Designing a minibinder against GrdX

The target is the GrdX protein from Peptoniphilus, or possibly one domain of it. Its site combines arginine-bearing loops with a helical surface where acidic and hydrophobic side chains sit together.

Target sequence: MKELLLLTNNPRFDNQKFDKVEVKFYNESGYLEMFYKVRDLLHLNYKLLTHPLYGNFRPRDTLFRSFIVEKQDKIDLDSIELIEGAIKRAEHAFNEQSPRHMTESIISDLSEIDMELILPVLNNL

The starting minibinder has 68 residues: SKFSKAMQSLPNEPMMVLLVQLLFLFFDKGMSPEEAIKRLEKDYPDFIKDVTPEEYEEVKKEFRKIIQ

Predicted complex (target, then binder):
Amino acid sequence: MKELLLLTNNPRFDNQKFDKVEVKFYNESGYLEMFYKVRDLLHLNYKLLTHPLYGNFRPRDTLFRSFIVEKQDKIDLDSIELIEGAIKRAEHAFNEQSPRHMTESIISDLSEIDMELILPVLNNL
Amino acid sequence: SKFSKAMQSLPNEPMMVLLVQLLFLFFDKGMSPEEAIKRLEKDYPDFIKDVTPEEYEEVKKEFRKIIQ
């Protein structure tokens, strides 16, 4: 049985059950903190099954990141390269501009859009 | 990926974010095109400021073209 994890800061996934996939919900983690958490797992031989910059949102345009990862027998170097590139871009974006103001309406929309982007990937595992 | 390249073919990422938001409001929330634009202008003014008025008009034009 493959070990599959969904790492997410999106509360719409909290307490949800998916066959084959264990959900790890991080209530207090920001966009960039999610990348650091995923990077740590990739060094423990997990492989990214989702692109870190999915959905065409710039790092400052959403609060939510969700990652599907699969345990491997060895380090997946392509996943390391992807996450390091995404971290570099996100760190640059946050250094260049102040935090964007997010209303509750925007946060609700963004959390729903994030779930709609990720559910098809979950359903094809 | 193919999606990343296709979506980056528009003039800039701030325009694409607005277009994605309009499509979400239309398709997923069931708003009319006019309701979606009004909601965007009410709730997303900070995002709209990332583009010029001409770019915003182009976003609305592309939105209407897609949903035809």

Every structure and outcome here is computed, with each verdict resting on a modelled interface and none on an experiment.

At the start, the binder meets the site with helices 2, 3 and 4 and a loop. All edits are to the binder, and each variant is made from and compared with the best design so far, called the reference.

What happens if we change Arg39 to His and Tyr44 to Glu? Prediction: the variant is expected to bind worse, and it cannot be placed reliably on the target. Arg39 in helix 3 hydrogen-bonds to target Ser105 and forms a salt bridge with target Asp109. Tyr44, in the following loop, rests on target Ile106 and also hydrogen-bonds to Asp109. Removing a positive charge and adding a negative one beside that aspartate probably hurts.

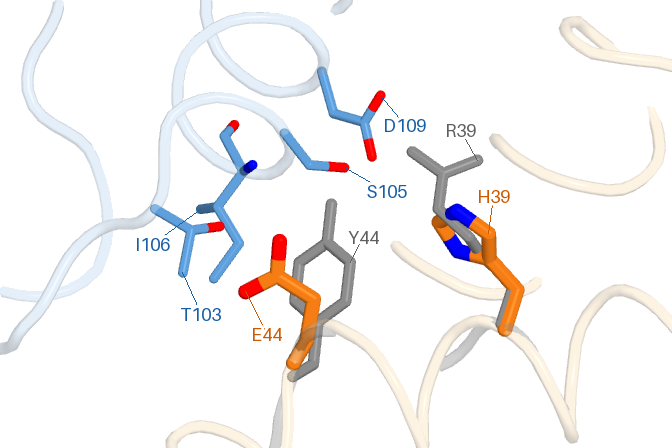
Tyr44 to Glu and Arg39 to His on the reference pose, old side chains gray and new orange, with target Thr103, Ser105, Ile106 and Asp109 in blue. The close-ups each come from a single predicted structure, whose polar contacts are dashed; the description keeps to bonds found in a majority of the models.

How about Val17 to Ala with Asp50 to Leu? Prediction: computed affinity falls, and the pose becomes uncertain. Val17 in helix 2 touches target Phe57, while Asp50 in helix 4 pairs with target Arg58 and Arg100. Either the smaller hydrophobic side chain or the missing charge could be responsible.

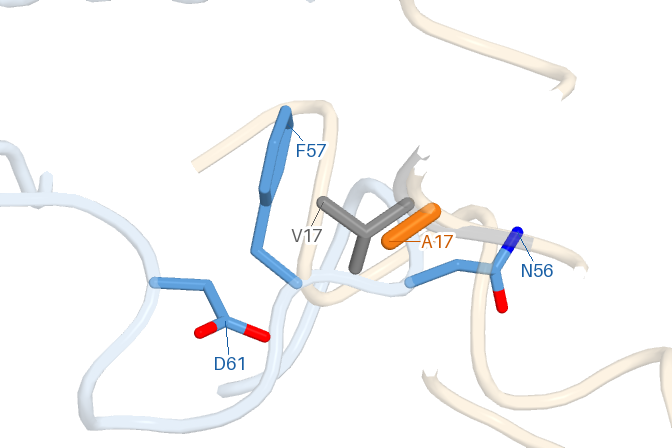
Val17 to Ala on the reference pose, near target Asn56, Phe57 and Asp61.

What follows from Pro14 to Ala and Phe47 to Arg? Prediction: modelled binding is reduced, with no dependable placement. Pro14 in helix 2 lies against target Arg58, and Phe47 in helix 4 nestles among target Asp61, Arg100, Met102 and Ile106. Arginine may be ill suited to a partly greasy pocket that already contains one.

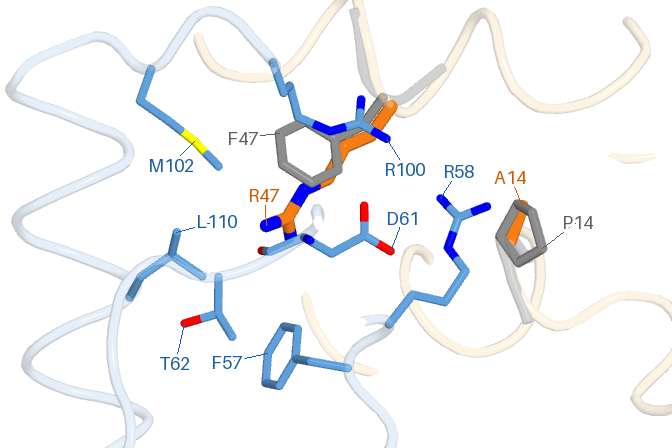
Phe47 to Arg and Pro14 to Ala on the reference pose, near target Arg58, Asp61, Arg100 and Met102.

And Arg39 to Leu with Phe47 to Asp? Prediction: this variant is expected to bind more weakly, and its pose is unresolved. Leucine cannot keep the salt bridge to target Asp109, and aspartate would replace a ring with a negative charge beside target Asp61.

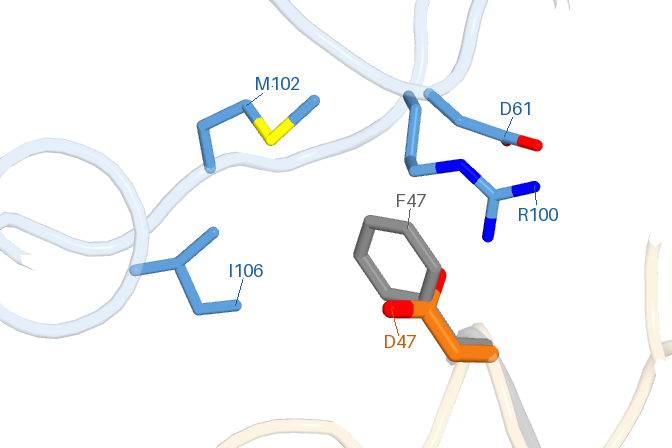
Phe47 to Asp on the reference pose, among target Asp61, Arg100, Met102 and Ile106.

What do Ser4 to Thr, Lys29 to Thr and Phe47 to Trp do together? Prediction: computed binding is essentially unchanged, so the reference stays. Tryptophan keeps the pocket contacts and reaches target Leu110, and binder Asp50 gains a salt bridge to target Arg60. However, helix 2 loses the Lys29 bridge to target Glu112, and binder Pro14 and Asp46 lose contacts too. Gains and losses may cancel. Position 4 has no stable partner either way.

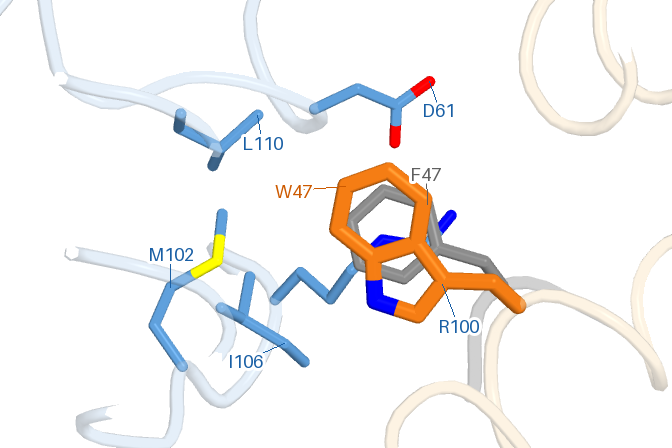
Phe47 to Trp among target Asp61, Arg100, Met102, Ile106 and Leu110.

Suppose we change Asp46 to Glu and Phe47 to Tyr? Prediction: modelled affinity holds about level, and neither edit is kept. Tyrosine adds a hydrogen bond to the backbone of target Asp61 but loses target Met102. Next door, Glu46 trades a salt bridge with target Arg100 for contacts with target His101.

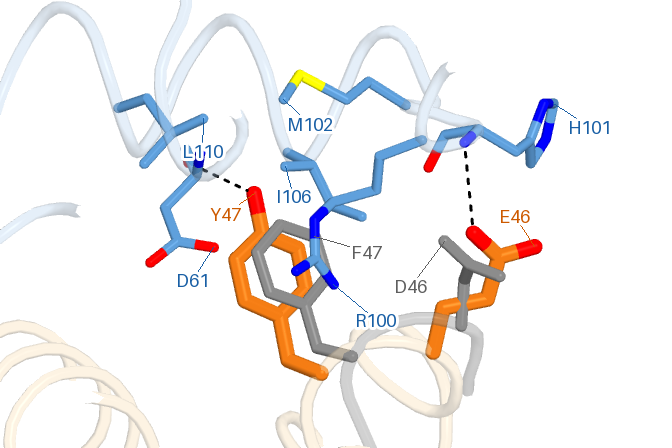
Phe47 to Tyr and Asp46 to Glu near target Asp61, Arg100, His101 and Ile106.

What about Asp43 to Ala and Asp50 to Ala? Prediction: the pair is expected to diminish binding, and no trustworthy pose emerges. Alanine can supply neither the hydrogen bond from Asp43, in helix 3, to target Ser105 nor the salt bridges of Asp50.

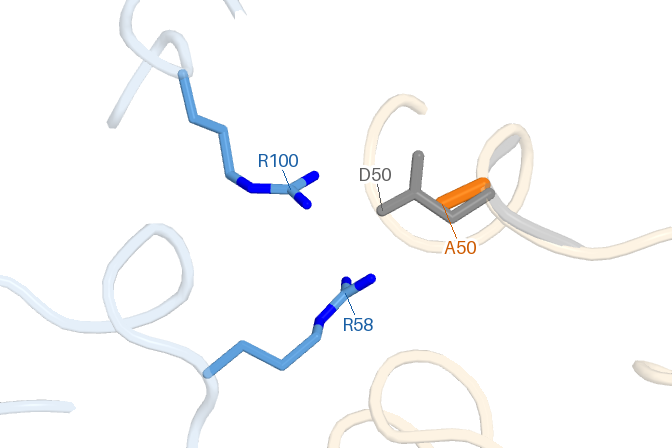
Asp50 to Ala on the reference pose, beside target Arg58 and Arg100.

How do Asp46 to Tyr and Asp50 to Trp fare? Prediction: computed binding is weaker, with the placement in doubt. Both aspartates pair with target Arg100, so bulky rings appear to be poor substitutes for charge at one or both positions.

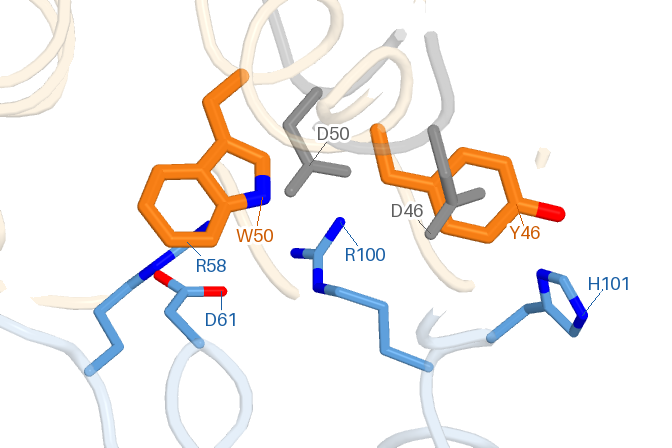
Asp46 to Tyr and Asp50 to Trp on the reference pose, near target Arg58, Asp61, Arg100 and His101.

Where do Asp43 to Asn, Asp46 to Ile and Phe47 to Val lead? Prediction: modelled affinity drops, and the binder finds no clear seat. Asparagine might still hydrogen-bond to target Ser105, but isoleucine cannot form a salt bridge with target Arg100, and valine probably underfills the pocket.

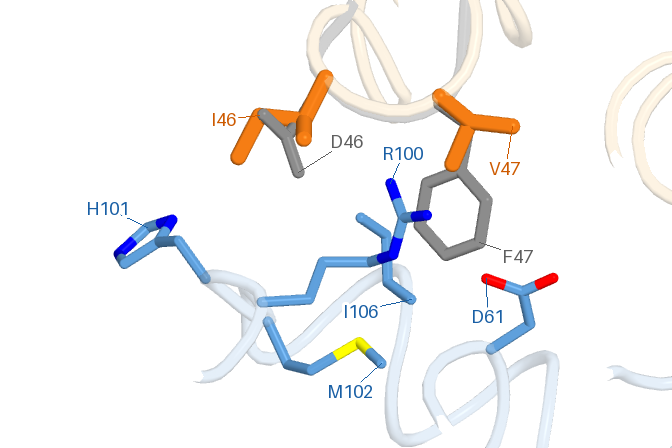
Phe47 to Val and Asp46 to Ile on the reference pose, near target Asp61, Arg100, Met102 and Ile106.

What would you expect from Phe24 to Ile and Phe47 to Pro? Prediction: the variant is modelled to bind worse, without a reliable pose. Phe24 in helix 2 lies across target Asp109, Glu112 and Ile113, a fit that isoleucine may alter. Proline removes the pocket's aromatic ring and may distort helix 4.

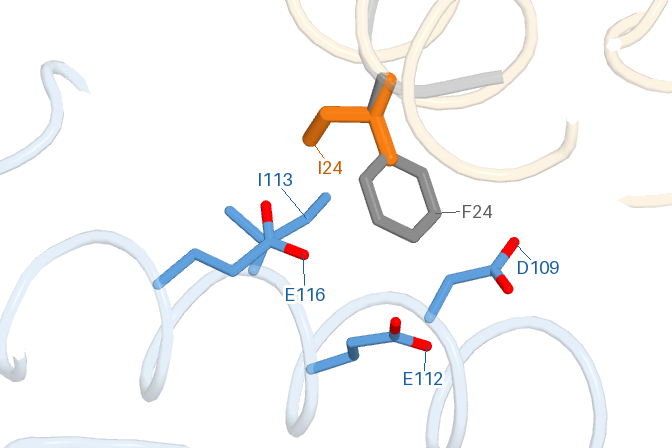
Phe24 to Ile on the reference pose, facing target Asp109, Glu112, Ile113 and Glu116.

What if Pro14 to Gln accompanies Phe47 to Tyr? Prediction: computed affinity rises, and this becomes the reference. Tyr47 again hydrogen-bonds to the backbone of target Asp61, while Gln14 leaves target Arg58 and only grazes target Asn56. Binder Ser1 and Ser4 gain hydrogen bonds to target Glu116, and binder Met15 meets Asn56, though Asp43 releases target Ser105. Tyrosine brought no gain alongside Glu46, so its companion edit seems to matter.

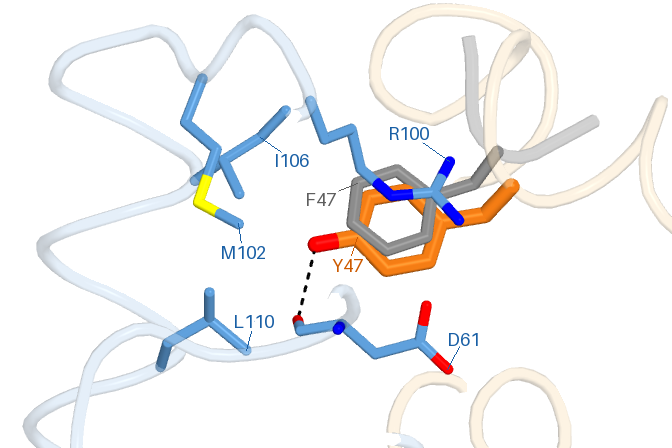
Phe47 to Tyr among target Asp61, Arg100, Met102, Ile106 and Leu110.

How does the design respond to Met15 to Leu and Phe26 to Tyr? Prediction: it is expected to bind more tightly, and both edits carry forward. Met15's contacts with target Asn56 disappear, and neither new helix 2 residue touches the target consistently. The contacts do not explain this gain.

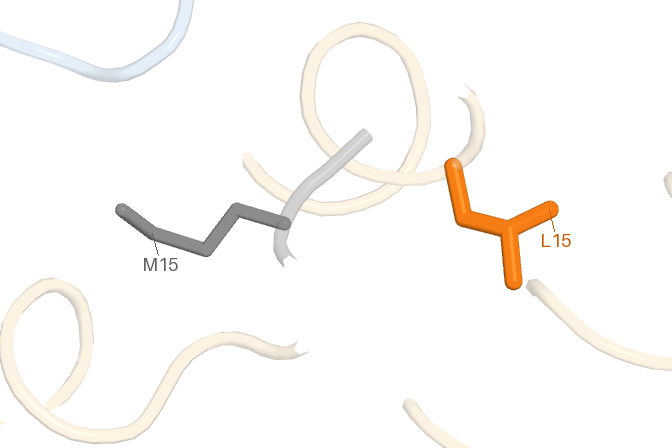
Met15 to Leu, with the old binder laid onto the new pose and no target residue near enough to draw.

What comes of Tyr44 to Val and Asp46 to Glu? Prediction: modelled binding is sharply reduced, and the pose is uncertain. Valine lacks the ring that covers target Ile106 and the hydroxyl that bonds to target Asp109. Asp46 here holds target Arg100 through a backbone hydrogen bond, and Glu46 was tolerated earlier, so suspicion falls on losing Tyr44.

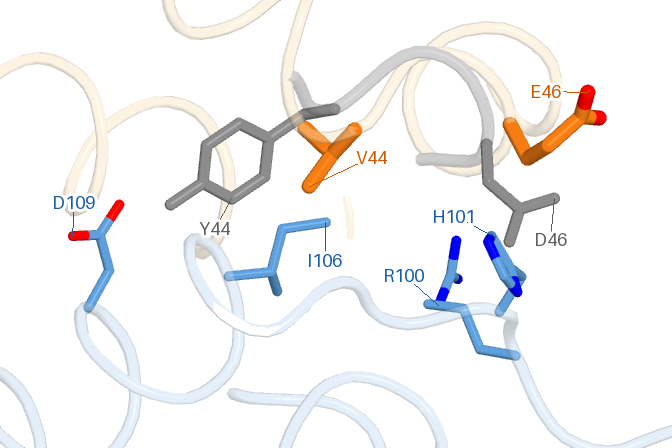
Tyr44 to Val and Asp46 to Glu on the reference pose, near target Arg100, His101, Ile106 and Asp109.

And Met7 to Leu with Gln14 to Glu? Prediction: computed binding is improved, giving a new reference. Leu7 in helix 1 touches target Leu117 just as methionine did, and position 14 has no lasting partner before or after. The contacts leave the cause open.

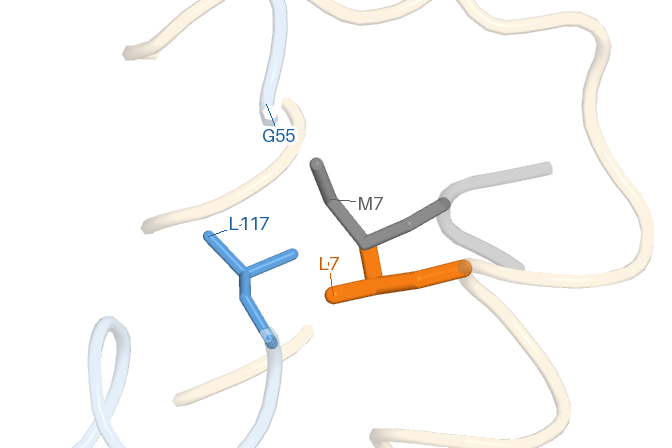
Met7 to Leu near target Gly55 and Leu117.

What is the effect of Ser1 to Asp and Leu15 to Gln? Prediction: modelled affinity falls steeply. The binder's first residue loses its hydrogen bond to target Glu116, and position 15 loses the contacts Leu15 now makes with target Gly55 and Asn56. Helix 1 contacts also rearrange. Aspartate may be repelled by Glu116, or glutamine may suit the target loop less well than leucine.

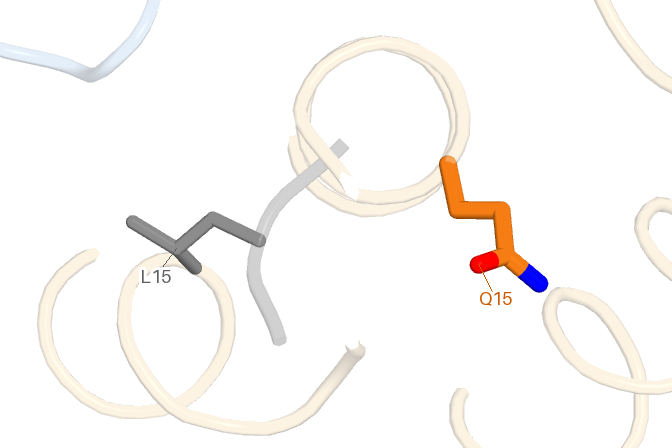
Leu15 to Gln, with the old binder laid onto the new pose and no target residue within drawing range.

What happens with Ser1 to Gln, Phe24 to Lys and Asp46 to Glu? Prediction: the variant is expected to bind far better, and it becomes the reference. Gln1 gives up target Glu116, Lys24 leaves target Asp109, Glu112 and Ile113, and Glu46 only brushes target Arg100. But the pose shifts. Binder Phe3 and Leu7 lose contacts, binder Glu14 and Leu15 settle against target Arg58, and Glu14 forms a salt bridge with target Arg89. The new seating may account for the gain, and lysine may suit the acidic surface from a distance, but no single edit can be credited.

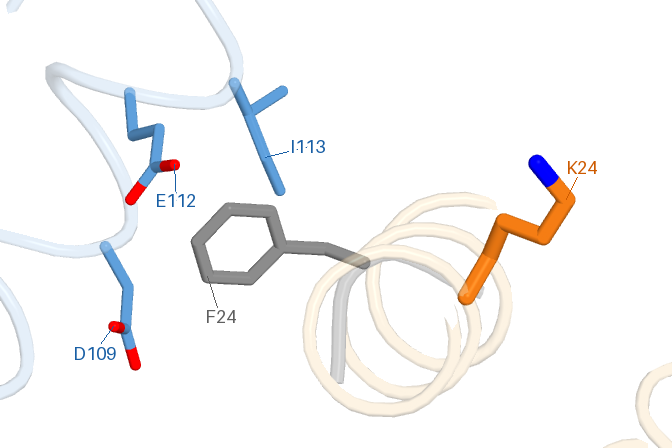
Phe24 to Lys near target Asp109, Glu112 and Ile113.

This variant is the best overall, with a confidently modelled interface and far better predicted binding than the start. It carries Gln1, Leu7, Glu14, Leu15, Lys24, Tyr26, Glu46 and Tyr47.

Final sequence: QKFSKALQSLPNEELMVLLVQLLKLYFDKGMSPEEAIKRLEKDYPEYIKDVTPEEYEEVKKEFRKIIQ

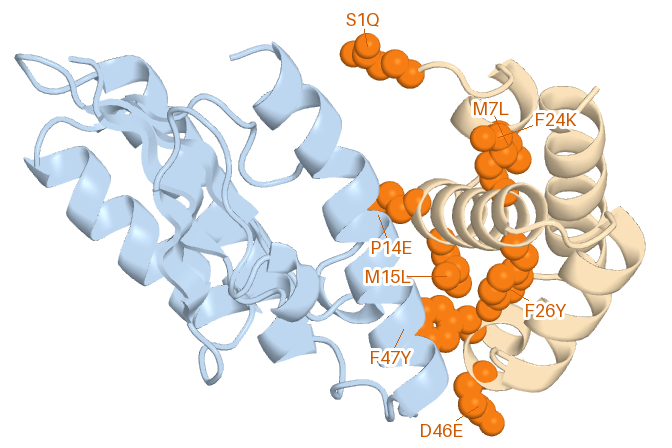
The final complex, with the target pale blue, the binder pale orange and side chains that differ from the start as orange spheres.

So what does GrdX want from a binder? The predictions favor an aromatic ring at binder position 47, among target Asp61, Arg100 and Ile106, where tyrosine adds a hydrogen bond. They favor tyrosine at 44, against target Ile106 and Asp109, and aspartate at 50, finally paired with target Arg60 and Arg100.

Helix 2 carries most of the remaining modelled interface. Its Leu15 meets target Arg58, Leu18 and Gln21 cover target Phe57, and Leu22 and Leu25 lie along the target helix around Asp109, to which Tyr26 hydrogen-bonds. Charges flank this strip, with Glu14 facing target Arg89 and Lys29 facing target Glu112.

The predictions disfavor charged residues, valine or proline at 47, replacing Tyr44, and uncharged residues at 50. They also caution against replacing Arg39 in the starting pose and combining Asp1 with Gln15. Because every variant carries several edits, these preferences are inferred from combinations.